# Reading a minibinder interface on a GFA family protein

Our target is a GFA family protein from Gammaproteobacteria, and the sequence may cover just one domain of it.

Target sequence: MIEKHIQAGGCLCGAIRYQISGPMRDVIACHCQQCQKSSGHHVAATRVAMTDFKLNQSTRLKWFHSSRSAKRGFCENCGSNLFWTKEDGSISIFAGTLDQPCGLRLSKHIFVEDKADYYDLTDNLPKFQKNG

We begin with a helical minibinder of 85 residues: QETLWDILQDLARQAKAQAGGNPEREDILREYQIVQVRYIINPTDYPTLYRRVRALQGRHPRDDPLYARAQEALDKIAALDRAAQ

Predicted complex (target, then binder):
Amino acid sequence: MIEKHIQAGGCLCGAIRYQISGPMRDVIACHCQQCQKSSGHHVAATRVAMTDFKLNQSTRLKWFHSSRSAKRGFCENCGSNLFWTKEDGSISIFAGTLDQPCGLRLSKHIFVEDKADYYDLTDNLPKFQKNG
Amino acid sequence: QETLWDILQDLARQAKAQAGGNPEREDILREYQIVQVRYIINPTDYPTLYRRVRALQGRHPRDDPLYARAQEALDKIAALDRAAQ
């Protein structure tokens, strides 16, 4: 018998809550400039299909259109950054917004060519200059 | 009372159950998932939501339960649109 798992998450203040009821991609760290400016460091994200995603509370959810195709979801009350999407039927979820334990592992680094100078990447994970 | 989100989610779940690797049905599933994304980004863009669901409805045989379910979504969108005017 396959046991179904519901993974929940949300923003700092609790105004945004979501749940996930299907496969989650391993976590990818993105070091691009947009991720730096939006978070104050870099982001780490998983991704799910929209059929496996549900917003339980979302009245404070706002979207910043960060490029022609990309949109970033954040809580207007507490400032938490939660989501990234390019409207392809999936949603990327910033892993720090997941309730712990989440059972995911960091798997690789992307856009390392844009990485800020104040830190080093010291793990043995694959590192890609651009999208890997 | 059932929300638009509930109906859209059910459409995507039923489309997923029908997909089974069939390319046309996989595309229908992906398009319903795109409607879900657009809804959470802009939940009051009723003209766009209506147009997309209508196009998807037309891809189902008339006797497919998804045809009738899509009609329920269209009716709900139209009612929400009227209420917002």
């Amino acid at each position: 018998m396959i046991e179904k798992h519901i993974q929940a998450g949300g923003c700092l203040c609790g105004a945004i809550r979501y749940q996930i009821s299907g496969p989650m991609r391993d976590v990818i760290a993105c070091h691009c400039q947009q991720c730096q400016k939006s978070s104050g460091h870099h982001v780490a994200a998983t991704r799910v299909a929209m059929t496996d995603f549900k917003l339980n509370q979302s009245t404070r959810l706002k979207w910043f259109h960060s490029s022609r195709s990309a949109k970033r979801g954040f809580c207007e009350n507490c400032g938490s950054n939660l989501f990234w999407t390019k409207e392809d039927g999936s949603i990327s979820i910033f892993a720090g917004t997941l309730d712990q334990p989440c059972g995911l592992r960091l798997s690789k680094h992307i856009f390392v060519e844009d990485k800020a100078d104040y830190y080093d990447l010291t793990d043995n994970l694959p590192k890609f200059q651009k999208n890997g | 009372q059932e929300t638009l989100w509930d109906i859209l989610q059910d459409l995507a779940r039923q489309a997923k159950a029908q997909a089974g690797g069939n390319p046309e049905r996989e595309d229908i599933l992906r398009e319903y998932q795109i409607v879900q994304v657009r809804y959470i980004i802009n939940p009051t863009d009723y003209p766009t939501l209506y147009r997309r669901v209508r196009a998807l409805q037309g891809r189902h045989p008339r006797d497919d339960p998804l045809y009738a379910r899509a009609q329920e979504a269209l009716d709900k969108i139209a009612a929400l649109d009227r209420a917002a005017q």

The site combines strands and loops. On the target, look for the stretch from M50 to L55, the aromatic W63, the basic K71, and T85 leading into an acidic loop at E87 and D88. The binder faces these with its first two helices.

Every structure and outcome here comes from computation, and nothing has been measured in the lab. A script chooses the mutations, and we compare each candidate with the parent sequence, meaning the best design so far. From here on, mutations always refer to the binder.

## R13L

The binder with R13L is predicted to be a stronger hit than the parent sequence. Position 13, on helix 1, only grazes target T51, both as arginine and as leucine, so the contacts do not explain the gain. Perhaps a compact, uncharged side chain suits this edge of the interface. We carry R13L forward.

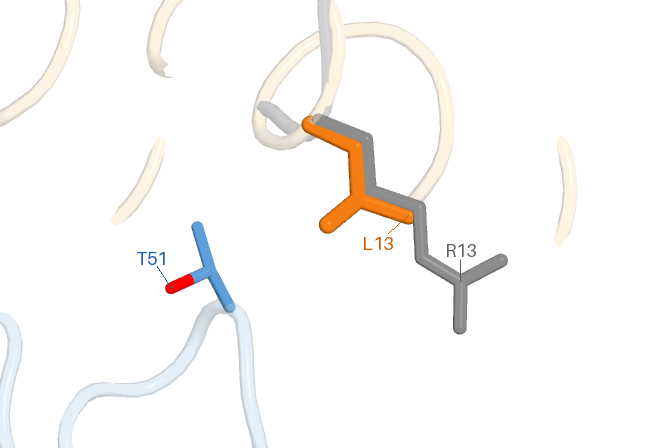
R13L beside target T51, with the old side chain in gray, the new one in orange and target residues in blue. Throughout, dashed lines are the polar contacts of just the one model drawn; the text goes by what most predictions agree on, which may be fewer bonds.

## Q9M, R30E and I41F

On this prediction, Q9M, R30E and I41F would make binding far weaker. The candidate has no reliable placement on the target. In the parent, Q9 and R30 make only glancing contacts, while I41 nestles against target W63, K71 and E87. Phenylalanine may crowd that spot, or E30 may repel target D88, but we cannot separate the causes.

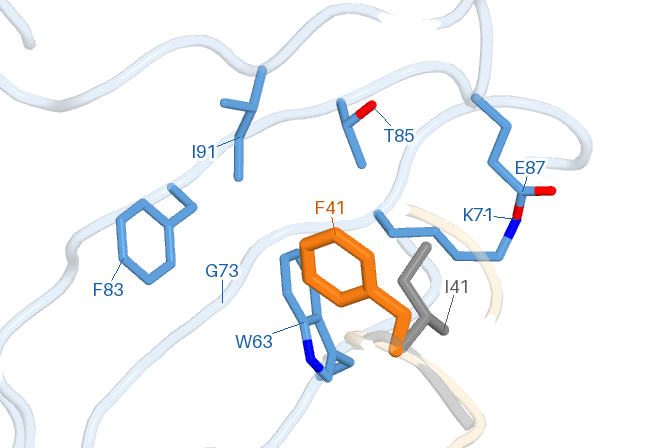
I41F, overlaid on the parent's pose, among target residues including W63, K71 and E87.

## L13F

Predicted binding after L13F is far worse than that of the parent sequence. Phenylalanine presses against target T51, which leucine only brushes, but binder Q33 loses its own contact with T51. The ring may be displacing a useful neighbor. Notice that more contact at one position need not make a better interface.

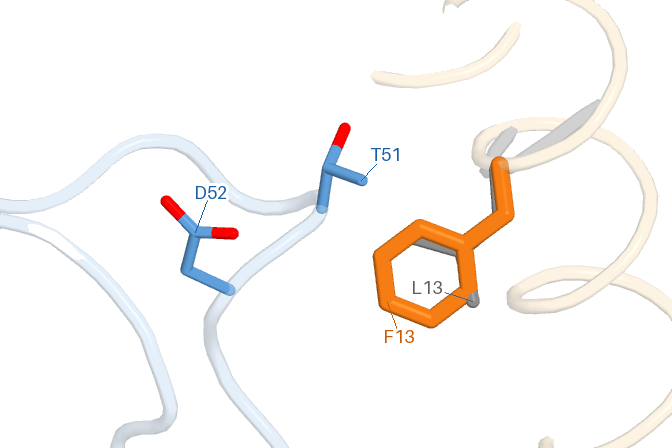
L13F next to target T51 and D52.

## K16I, I34L and V37I

With K16I, I34L and V37I, predicted affinity falls sharply. No trustworthy pose emerges. The parent's K16 forms a salt bridge with target D52, which isoleucine cannot do. Its I34 rests on target D88, and its V37 sits among M50, T85, E87 and G89. Lost charge pairing or altered shape could each be responsible.

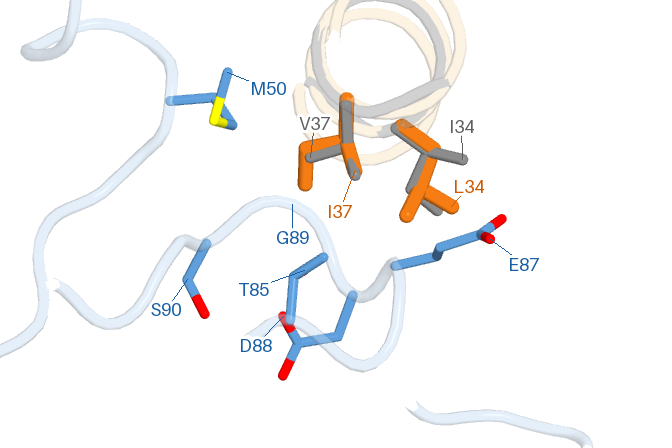
V37I and I34L, overlaid on the parent's pose, near target M50, T85, E87 and D88.

## V37Y

V37Y gives a weaker predicted hit than the parent sequence. Tyrosine keeps valine's contacts with target M50, T85 and E87, trades G89 for K86, and hydrogen bonds to K71. But the neighbors rearrange: binder I34 moves from D88 to E87, and I41 loses E87. Despite new helix 1 contacts, the larger ring seems to unsettle helix 2.

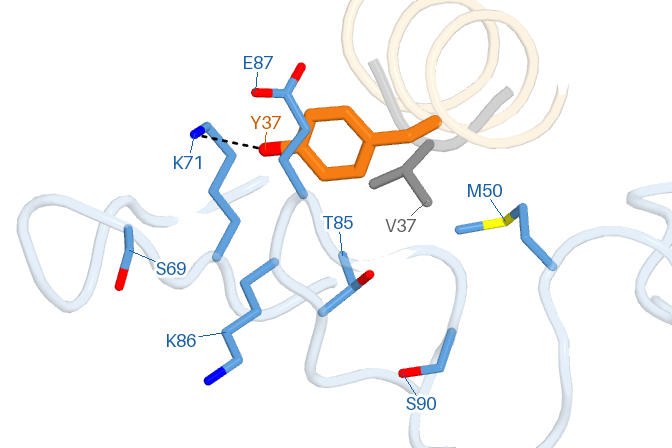
V37Y among target residues including M50, K71, T85 and E87.

## A12Y

On this prediction, A12Y would weaken binding greatly. The small alanine on helix 1 just reaches target T51, and with tyrosine there the model cannot settle on a pose. The likely reading is that this gap has too little room for an aromatic ring.

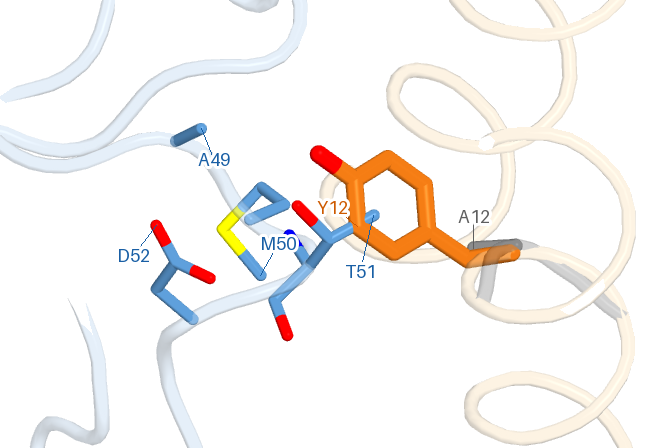
A12Y, overlaid on the parent's pose, beside target A49 through D52.

## Q36M

Modelled binding after Q36M is better than that of the parent sequence. Both side chains lie against target M50 from helix 2, but methionine is plausibly the better partner for that nonpolar surface. Nearby, binder L13 now settles against target T51, and Q33 hydrogen bonds to the T51 backbone. Q36M joins R13L in the parent.

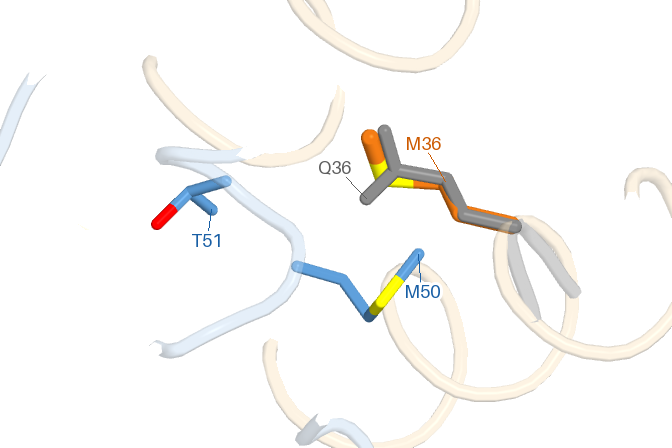
Q36M beside target M50 and T51.

## I41V

With I41V, predicted affinity holds about level. Valine keeps isoleucine's contacts with target W63 and K71 but loses E87. Binder R38 now leans against E87, while V37 loses G89. Isoleucine's extra carbon appears dispensable, though without a gain the parent stays as it is.

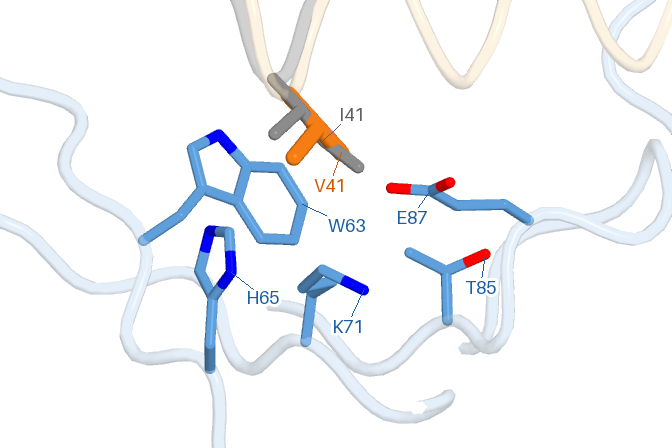
I41V near target W63, K71 and E87.

## D81E

The binder with D81E is a comparable hit to the parent sequence in the prediction. Position 81 is on helix 4, where neither aspartate nor glutamate makes lasting contact with the target. Keeping the same charge away from the interface would be expected to matter little, and we leave this mutation behind.

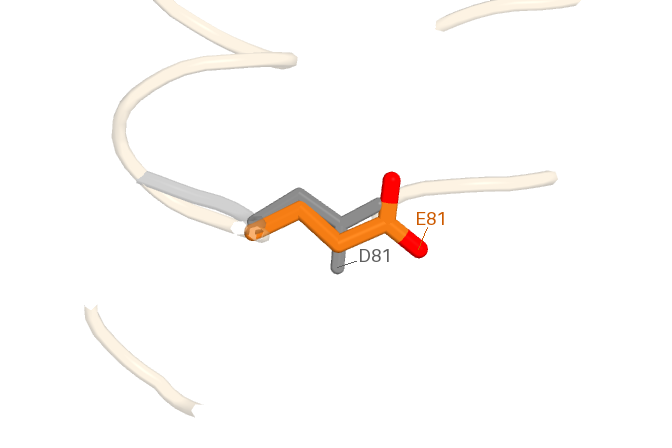
D81E, with no target residue near enough to be drawn.

## I34K, V37M and R38S

On this prediction, I34K, V37M and R38S would make binding much weaker. Where I34 rests on target D88, lysine merely skims the acidic loop. Binder M37 reaches target I91 in place of G89, and S38 gives up arginine's salt bridge with E87. Binder Q33 also loses its hydrogen bond to the T51 backbone. The missing salt bridge is a reasonable suspect, but it is not tested alone.

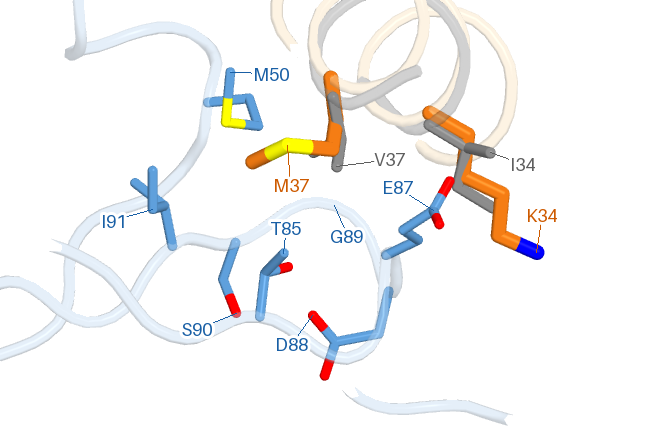
V37M and I34K near target M50, E87, D88 and I91.

## W5Y, A12S and I41V

Predicted binding after W5Y, A12S and I41V is better than that of the parent sequence. On helix 1, tyrosine keeps tryptophan's contacts with target M50 and K54, adds F53, and hydrogen bonds to the F53 backbone. Serine turns alanine's slight touch on target T51 into close contact and a hydrogen bond. Valine retains W63, K71 and E87.

Around them, binder Q9 also bonds to the F53 backbone, Q33 shifts its hydrogen bond from the backbone of T51 to the side chain, and M36 reaches T51. Since I41V alone changes little, the gain probably comes from helix 1, though we cannot divide it between W5Y and A12S. We carry all three forward.

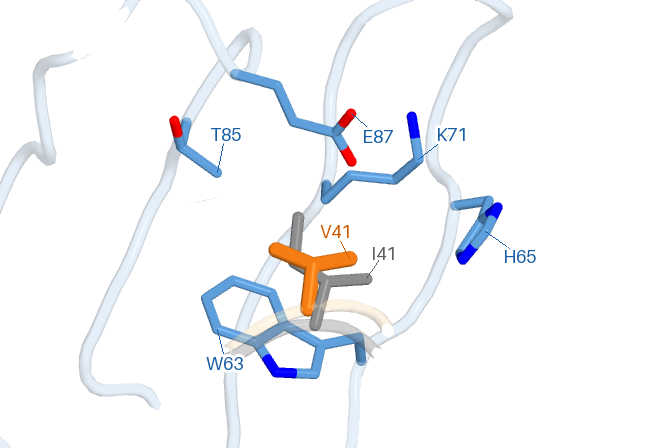
I41V among target residues including W63, K71 and E87.

## Y5V, Q33M and V37L

With Y5V, Q33M and V37L, expected affinity drops steeply. We get no dependable pose. Valine cannot supply Y5's hydrogen bond to the target F53 backbone, and methionine cannot stand in for Q33's bond to T51. Leucine also changes the shape facing target M50, T85 and E87. Any of these could contribute.

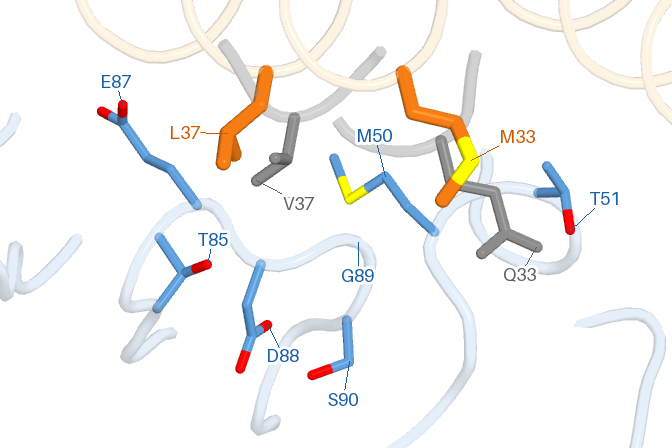
V37L and Q33M near target M50, T51, T85 and E87.

## V41K

V41K makes a far weaker predicted hit than the parent sequence. Valine fits against target W63, K71 and E87, whereas the lysine variant cannot be placed with any certainty. You might expect lysine to pair with E87, but it would also bring a long, positive side chain beside K71 and remove a compact nonpolar contact.

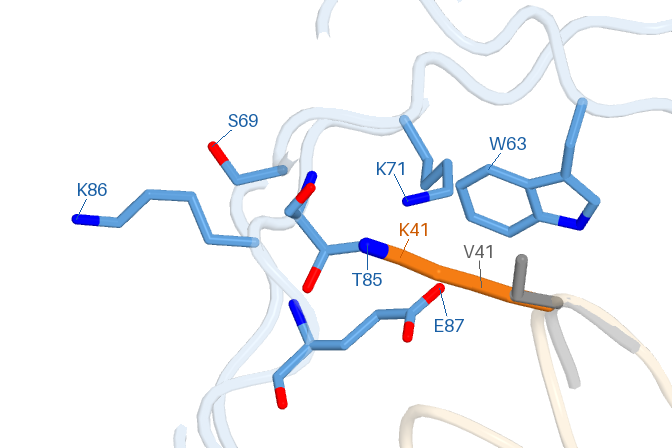
V41K, overlaid on the parent's pose, near target W63, K71 and E87.

## R30H, Q33T and R38I

On this prediction, R30H, Q33T and R38I would leave binding far weaker. Histidine makes fuller contact with target D88 than R30 does. But T33 keeps only G89, losing glutamine's hold on M50 and T51, and I38 touches E87 without a salt bridge. On helix 1, Y5 gains a bond to the target L55 backbone but loses packing against M50 and F53, and D6 loses its salt bridge with K54. The disturbance spans both helices, and we cannot assign it to one mutation.

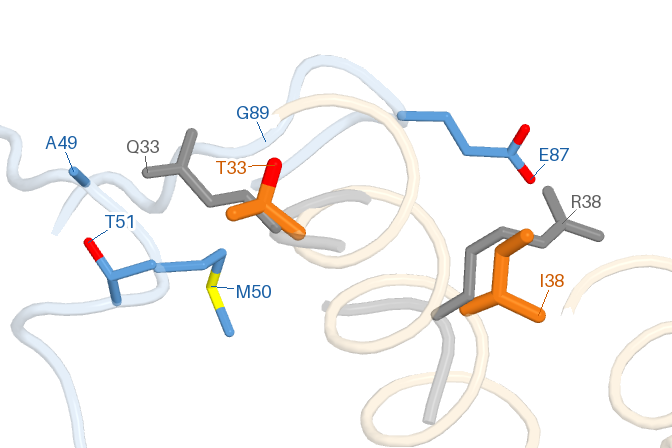
Q33T and R38I near target M50, T51, E87 and G89.

## N42Y

Computed binding after N42Y is on par with that of the parent sequence. In the loop after helix 2, asparagine only brushes target E87, while tyrosine lies against H65 and E87 and hydrogen bonds to the latter. Meanwhile, binder Y5 loses packing with M50, Q33 with T51, and R38 with E87. Gains and losses seem to cancel, and the parent keeps N42.

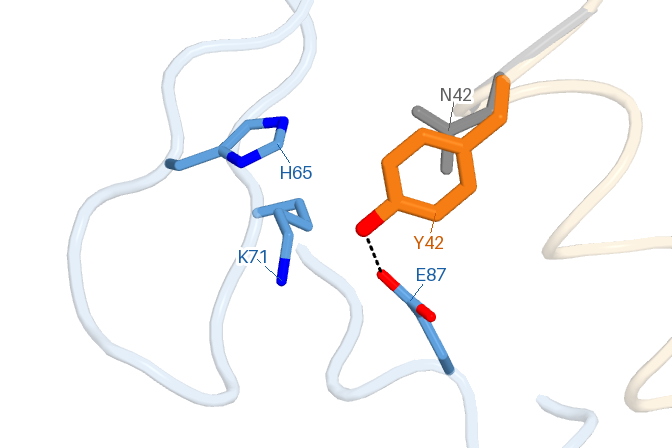
N42Y beside target H65, K71 and E87.

## D6T, I34M and V37Q

With D6T, I34M and V37Q, predicted affinity decreases heavily. The model finds no convincing arrangement. Threonine removes the charge that pairs D6 with target K54, methionine reshapes the contact with D88, and glutamine puts a polar group where valine meets M50 and T85. Their separate effects remain unknown.

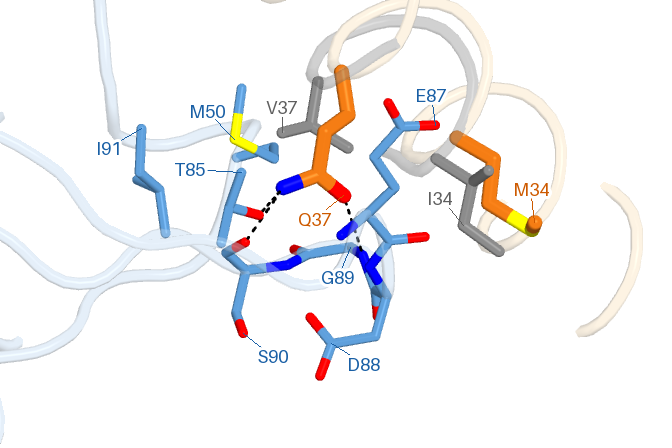
V37Q and I34M near target M50, T85, E87 and D88.

## L13V, I34A and R38E

The binder with L13V, I34A and R38E is predicted to be a much weaker hit than the parent sequence. Its position on the target is unresolved. The side chains touching target T51 and D88 both shrink, and R38's salt bridge with E87 gives way to a meeting of like charges. Repulsion is plausible, though this candidate does not isolate it.

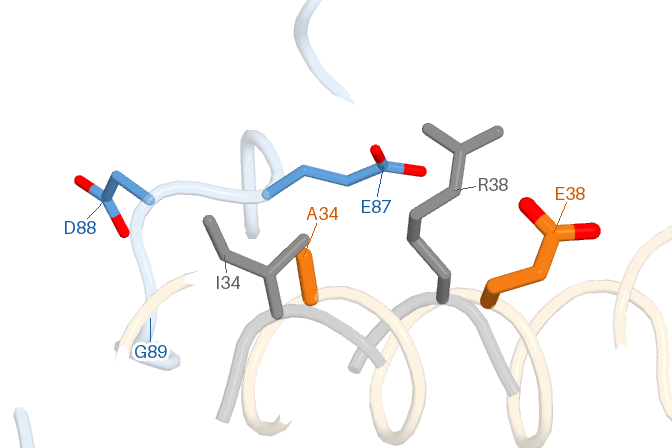
I34A and R38E beside target E87, D88 and G89.

## V41L

On this prediction, V41L would make binding far weaker. Leucine touches the same target residues as valine, W63, K71 and E87, yet binder Y5 loses M50 and Q33 loses packing against T51. Valine and isoleucine both branch close to the backbone, while leucine branches farther out. That shape may shift how the whole binder sits.

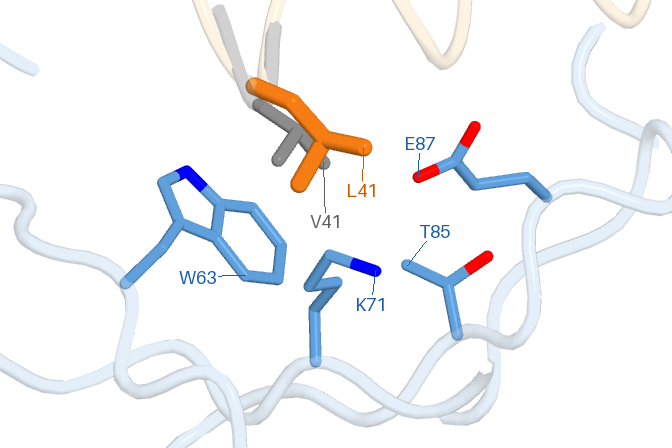
V41L among target W63, K71, T85 and E87.

## What this target wants from a binder

The best design overall carries W5Y, A12S, R13L, Q36M and I41V. It is predicted to bind far better than the starting design, and its interface is modelled with confidence.

Final sequence: QETLYDILQDLSLQAKAQAGGNPEREDILREYQIVMVRYIVNPTDYPTLYRRVRALQGRHPRDDPLYARAQEALDKIAALDRAAQ

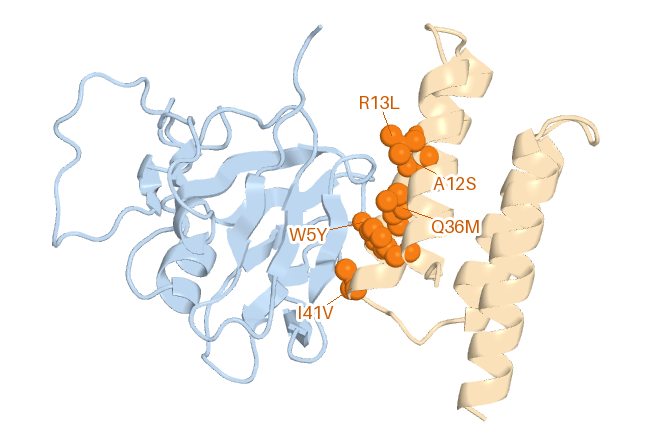
The final complex, with the target in pale blue, the binder in pale orange, and side chains that differ from the start as orange spheres.

On helix 1, the predictions favor hydrogen bonding to the target's T51 to F53 stretch, here supplied by Y5, Q9 and S12, with D6 pairing with target K54. Beside T51, they favor a small residue at binder position 12 and leucine at 13. The aromatic rings tried at both positions fare badly.

On helix 2, they favor nonpolar cover for target M50, supplied by M36, V37 and I40. Binder I40, never varied here, also contacts target L55 and W63 and makes a backbone hydrogen bond with W63. Position 41 suits valine or isoleucine, and leucine and lysine should be avoided. No candidate replacing V37 matches its parent, although only tyrosine is tested alone.

Finally, the predictions favor keeping Q33 for its hydrogen bond to target T51, I34 against D88, and R38 for its salt bridge with E87, though that evidence comes from combined mutations. Throughout, avoid adding bulk that wins a local contact at the expense of its neighbors.